# Shaping a minibinder against a nuclear transport factor 2 family protein

The target was a nuclear transport factor 2 family protein from *Streptomyces prunicolor*.

Target sequence: MNSPRTTSPATVPTTADRLDLITVCSRLGHHVDFREWDRLPALFAPSVLVRHTGSDTRGEPVPTPRDAVVAQWREARERVLATHHLVTNHLVSVTGDTATATAMFQSTHVVPGESGPRRLARGGRYVYGFARTATGWQITAITIEVLWDDRTLA

Its site included a loop from Ser55 to Pro61, a strand from Val62 to Pro65 and a helical stretch from Ala71 to Arg77, along with His109, Val111, Leu120, Arg122 and Arg151.

The starting minibinder had 89 residues: MSEEEAREVLRRMLERHKELVRELRENKGNKKVLRRVLRELGKLAKTAKELSKYPVTPDYDEDAPFISFKGLMLKAMQYMYRAKKLIAQ

All structures and binding effects were computed rather than measured, and may be mistaken. The starting design could not be placed reliably on the target.

## Binder helices and the loop before helix 3

The first mutant, Arg25→Ser + Met77→Leu, was predicted to bind better than the start. Ser25, in binder helix 1, hydrogen-bonded to target Glu60, while Leu77, in helix 3, made no lasting target contact. A small hydroxyl side chain suits a nearby carboxylate, but neither substitution was tested alone. This mutant became the current lead.

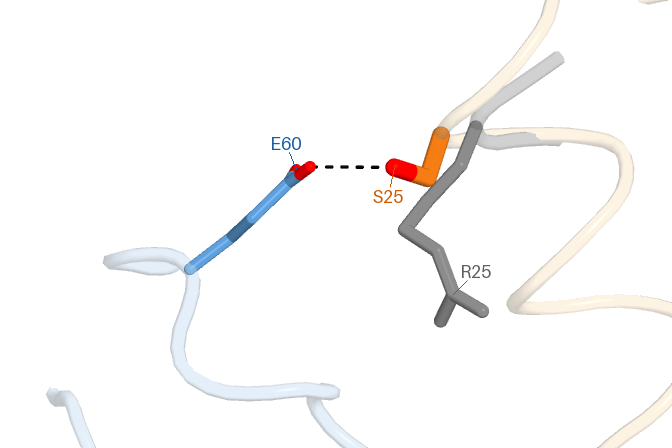
Arg25→Ser beside target Glu60, with the old side chain gray, the new one orange and the target blue. These views use one predicted model apiece and draw its polar contacts as dashes; only those that persist from model to model count as bonds in the text.

Glu62→Arg + Pro65→Met was predicted to impair binding severely. In the current lead, both loop residues met target Arg151, Glu62 glancingly and Pro65 by packing against it. The mutant had no dependable binding mode. Charge repulsion or the loss of proline's rigidity could have been responsible.

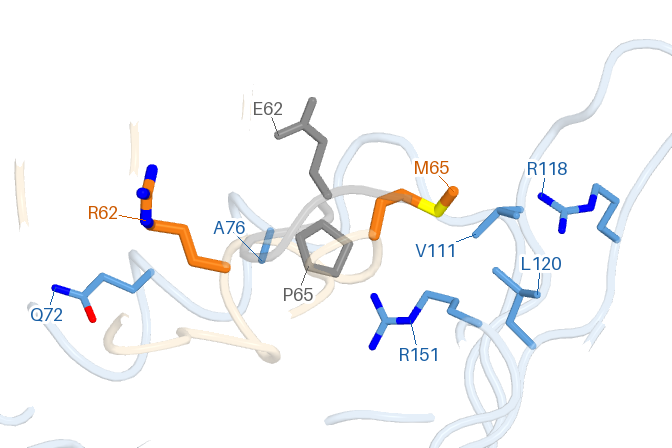
Glu62→Arg + Pro65→Met among target Val111, Arg118, Leu120 and Arg151.

With Arg35→Glu + Pro65→Leu + Ser68→Gly + Tyr81→Ala, predicted affinity was far lower. Arg35, in helix 2, had lacked a steady partner, but Pro65 had rested on target Arg151, loop residue Ser68 had hydrogen-bonded to target Glu75, and Tyr81 in helix 3 had covered target Pro63, Thr64 and Pro65. No reliable complex remained, perhaps because several supports changed together.

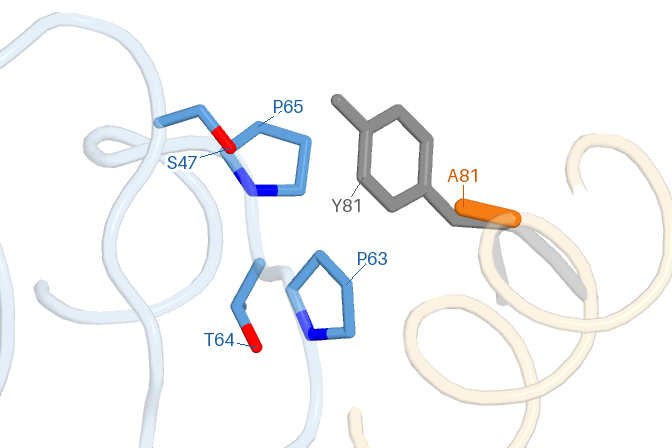
Tyr81→Ala, overlaid on the earlier pose, with target Ser47, Pro63, Thr64 and Pro65.

## Helix 3 and its surroundings

Arg82→Ile was predicted to diminish binding sharply. Arg82, in helix 3, had lain against target Pro63, and with isoleucine the binder's placement became uncertain. A short, β-branched side chain may have lacked the necessary reach.

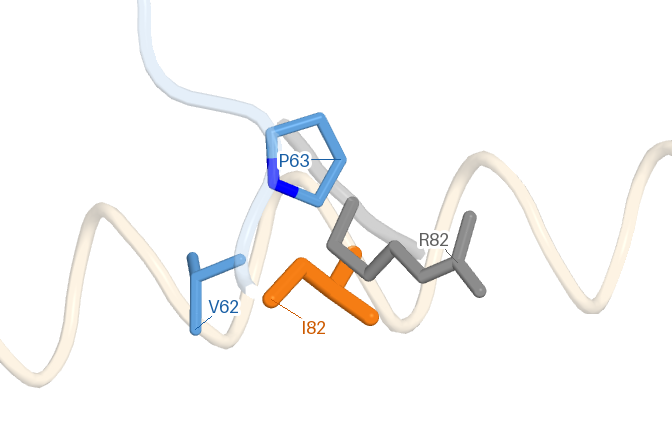
Arg82→Ile near target Val62 and Pro63.

The modelled interface deteriorated greatly with Arg22→Trp + Lys28→Tyr + Pro65→Phe + Leu74→Tyr. Previously, Arg22 in helix 1 had grazed target Arg58, loop residue Lys28 had formed a salt bridge with target Glu60, and Pro65 had met target Arg151. Leu74, in helix 3, had nestled against target Ala71, Gln72 and Glu75. The four aromatics left no convincing arrangement, and their effects could not be separated.

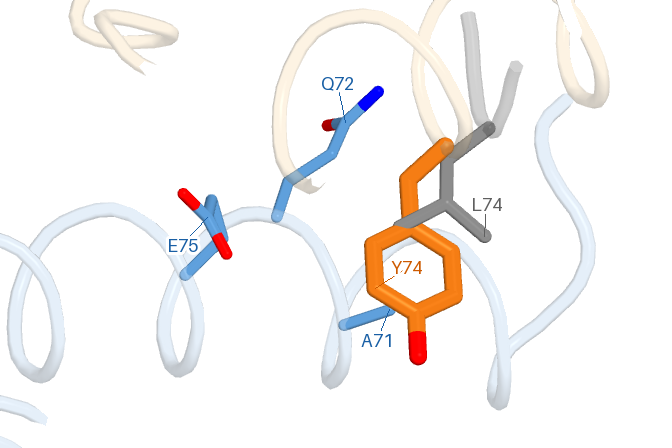
Leu74→Tyr facing target Ala71, Gln72 and Glu75.

Leu74→Met alone was predicted to bind far worse. Leucine had combined its packing with a backbone hydrogen bond to target Gln72, whereas the mutant could not be positioned with confidence. Both side chains are hydrophobic, so leucine's compact, branched shape probably mattered.

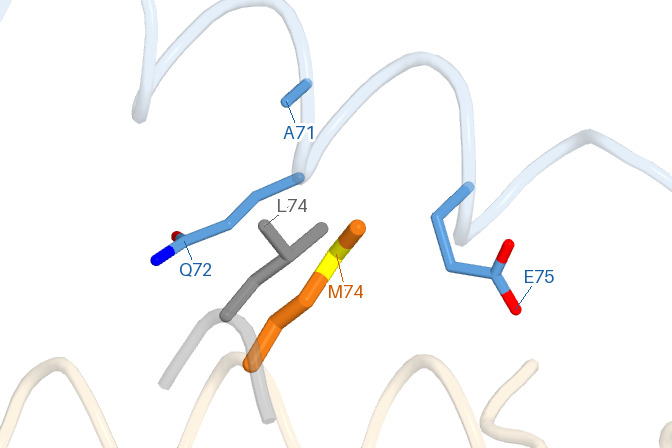
Leu74→Met with target Ala71, Gln72 and Glu75.

Lys75→Gln gave much lower predicted affinity. This helix 3 lysine had only brushed target Gln72, yet the mutant lacked a well-defined binding mode. So slight a contact did not explain the result.

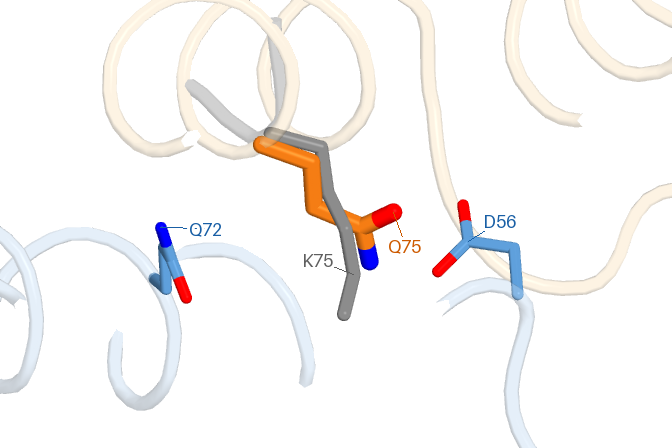
Lys75→Gln, overlaid on the earlier pose, near target Asp56 and Gln72.

Arg82→Tyr was predicted to boost binding greatly. Where arginine had packed only against target Pro63, tyrosine lay across Glu60, Val62 and Pro63 and hydrogen-bonded to Glu60. Its ring plausibly covered the nonpolar strand residues while delivering a hydroxyl to the loop. Elsewhere, binder Glu62 gained a backbone hydrogen bond to target Arg151, binder Phe66 packed against target Ala76, and binder Tyr81 hydrogen-bonded to target Ser47. This mutant became the current lead.

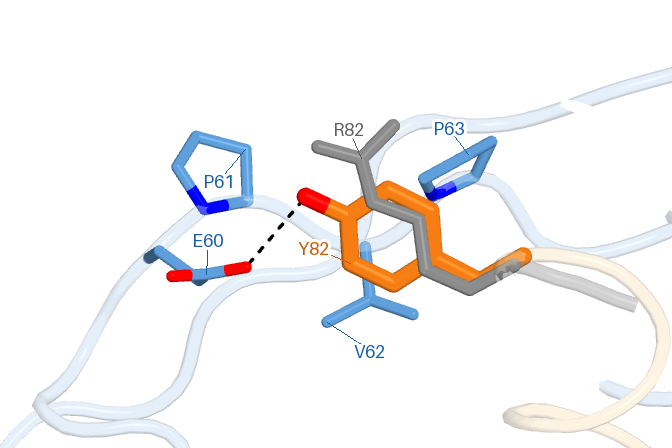
Arg82→Tyr alongside target Glu60, Pro61, Val62 and Pro63.

## The binder loop and the target strand

Pro58→Val + Asp59→Glu + Asp61→Lys + Lys85→Ile was predicted to improve binding. In the loop, Val58 lost proline's contact with target Arg79, and position 59 still had no steady partner. Asp61's salt bridge to target Arg118 gave way to faint contacts from Lys61 to target Arg122 and Arg151. In helix 3, Ile85 rested on target Pro63 as lysine had.

The binder also shifted, bringing its Val21 onto target Asp56 and its Ser25 onto target Thr57. Binder Tyr60 left target Val111 and Pro112 and replaced binder Glu62 as a backbone hydrogen-bond partner of target Arg151. The benefit may have come from this repositioning, though no single substitution could be credited. All four were carried into the current lead.

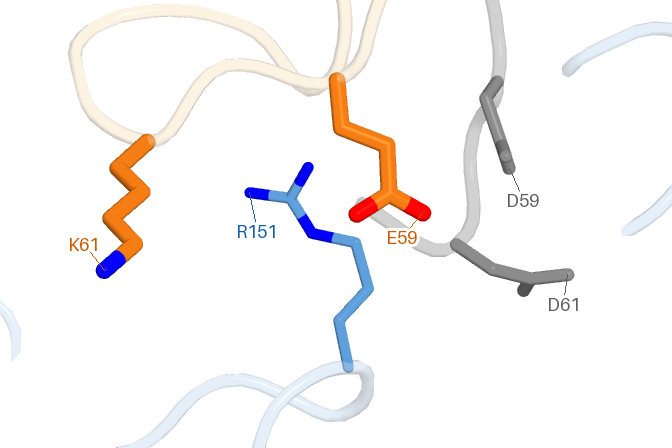
Asp59→Glu + Asp61→Lys near target Arg151, with the old binder overlaid on the new pose.

## Around target Glu60

Tyr82→Leu was predicted to bind much worse. Leucine still touched target Val62 and Pro63 but lost both the packing and the hydrogen bond with Glu60. Binder Lys18 and Val21 also left the target loop, although binder Lys61 gained a salt bridge to target Asp56. Nonpolar contact with the strand was apparently insufficient.

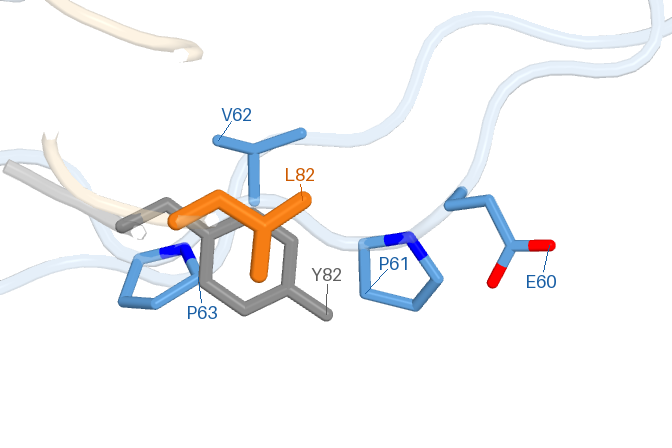
Tyr82→Leu beside target Glu60, Pro61, Val62 and Pro63.

Predicted affinity was lower for Ser25→Asn + Pro55→Gly + Lys61→Asp + Tyr82→Arg. Asn25 touched target Glu60 but lacked serine's hydrogen bond and its contact with target Thr57, while Arg82 retained only target Val62. Loop positions 55 and 61 kept their marginal contacts. Binder Asp63 gained a hydrogen bond to target Trp73, but binder Lys18 and Val21 again disengaged. Losing the hydrogen bonds to Glu60 was a plausible cause.

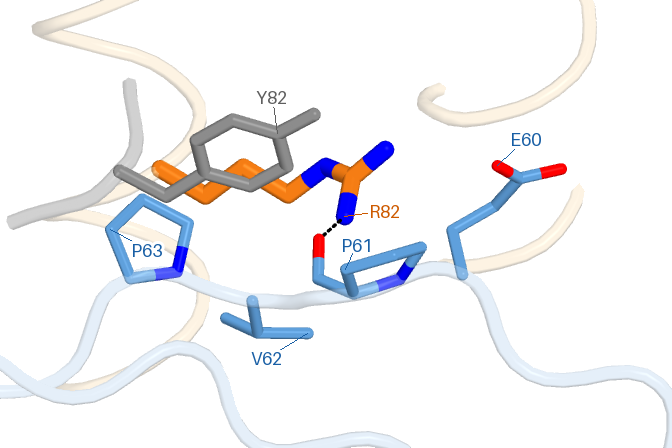
Tyr82→Arg with target Glu60, Pro61, Val62 and Pro63.

Leu74→Ile + Tyr82→Leu was predicted to impair binding heavily. Ile74 kept leucine's packing partners but lost the backbone hydrogen bond to target Gln72, and Leu82 again missed target Glu60. Binder Val21 and Ser25 lost packing against the target loop, while binder Lys61 and Asp63 gained contacts with target Arg122 and His52, respectively. Because Tyr82→Leu was already costly alone, isoleucine's share remained unclear.

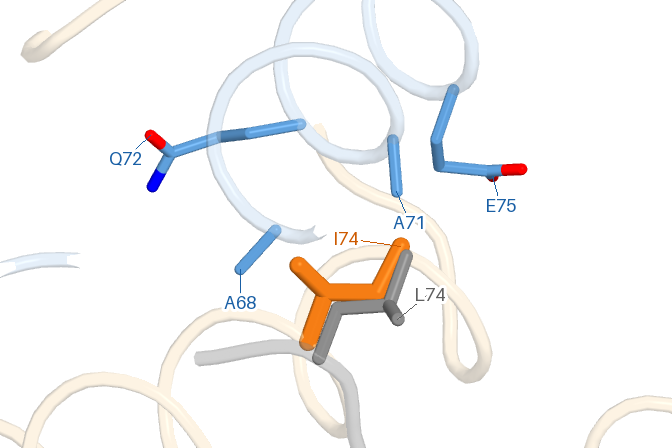
Leu74→Ile among target Ala68, Ala71, Gln72 and Glu75.

With Lys28→Tyr, the modelled interface deteriorated drastically. Lysine had both leaned on target Glu60 and formed a salt bridge with it, and the mutant yielded no trustworthy complex. A neutral ring presumably could not replace that flexible, positively charged partner.

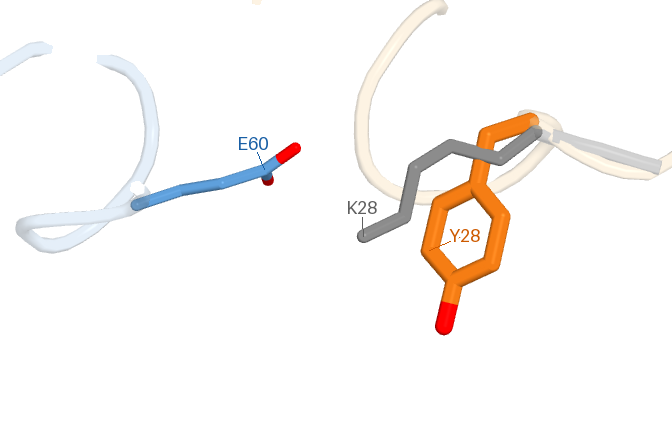
Lys28→Tyr, overlaid on the earlier pose, beside target Glu60.

## Around the target helix

Ser25→Gln + Asp63→Glu + Pro65→Phe + Ile85→Thr left predicted affinity about the same. Gln25 hydrogen-bonded to the backbone of target Thr57 and now merely packed against Glu60. In the loop, Glu63 exchanged a backbone hydrogen bond with target Arg77 for one with Arg122 and touched Trp73. Phe65 kept proline's contacts with target His109, Leu120 and Arg151 and extended to Ala121 and Arg122, whereas Thr85 scarcely reached target Pro63. Binder Glu62 escaped the like charge of target Asp56 and hydrogen-bonded to Ser55. Gains and losses may have cancelled, and the current lead was retained.

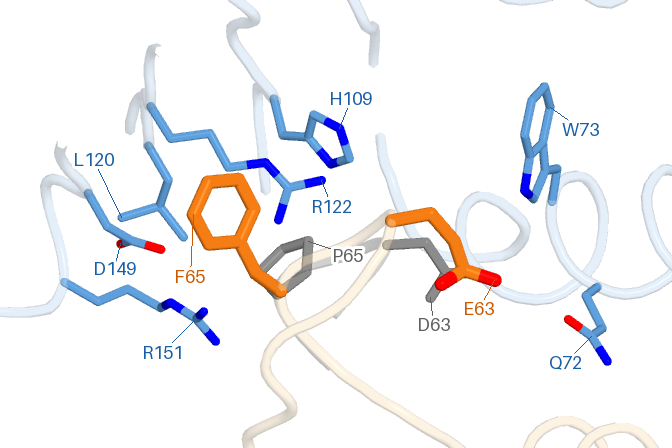
Asp63→Glu + Pro65→Phe among target Trp73, His109, Leu120, Arg122 and Arg151.

Gly71→Leu + Tyr79→Lys, both in helix 3, was predicted to bind about as well as the current lead. Leu71 packed against target Gln72, Glu75 and Ala76, where glycine had only skimmed Glu75. Lys79 kept tyrosine's contact with target Thr57 but lost Val62. Among other exchanges, binder Lys75 gained a hydrogen bond to target Gln72, while binder Lys18 and Ser25 lost packing against the target loop. The trade appeared even, and neither substitution was kept.

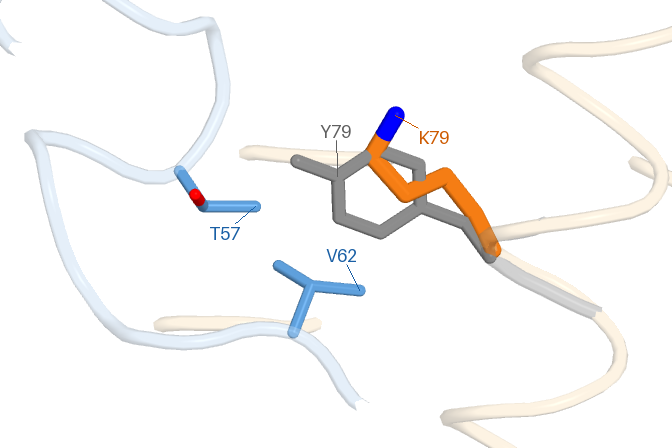
Tyr79→Lys near target Thr57 and Val62.

## The whole interface

The best design was the ninth mutant, which carried Arg25→Ser + Pro58→Val + Asp59→Glu + Asp61→Lys + Met77→Leu + Arg82→Tyr + Lys85→Ile. It was predicted to bind far better than the start, through a confidently modelled interface.

Final sequence: MSEEEAREVLRRMLERHKELVRELSENKGNKKVLRRVLRELGKLAKTAKELSKYPVTVEYKEDAPFISFKGLMLKALQYMYYAKILIAQ

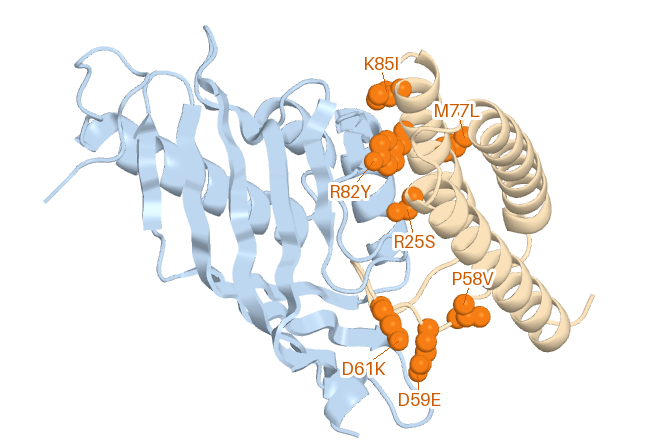
The final complex, with the target pale blue, the binder pale orange and side chains that differ from the start as orange spheres.

The predictions favored a binder that surrounded target Glu60 with a positive charge at position 28, a tyrosine at 82 and a polar side chain such as serine at 25. Binder Gln78, Tyr81, Tyr82 and Ile85 covered the adjoining target strand. Against the target helix, the models preferred leucine at 74 and lysine at 75, accompanied by a hydrogen bond from binder Ser68. Binder Pro65 supplied nonpolar contact with target His109 and Leu120, a role phenylalanine also filled in one combination.

The predictions argued against short aliphatic residues at 82, methionine at 74, and the neutral replacements tried for Lys28 and Lys75. Extra packing at 65 or 71, introduced alongside other substitutions, brought no net gain in predicted affinity.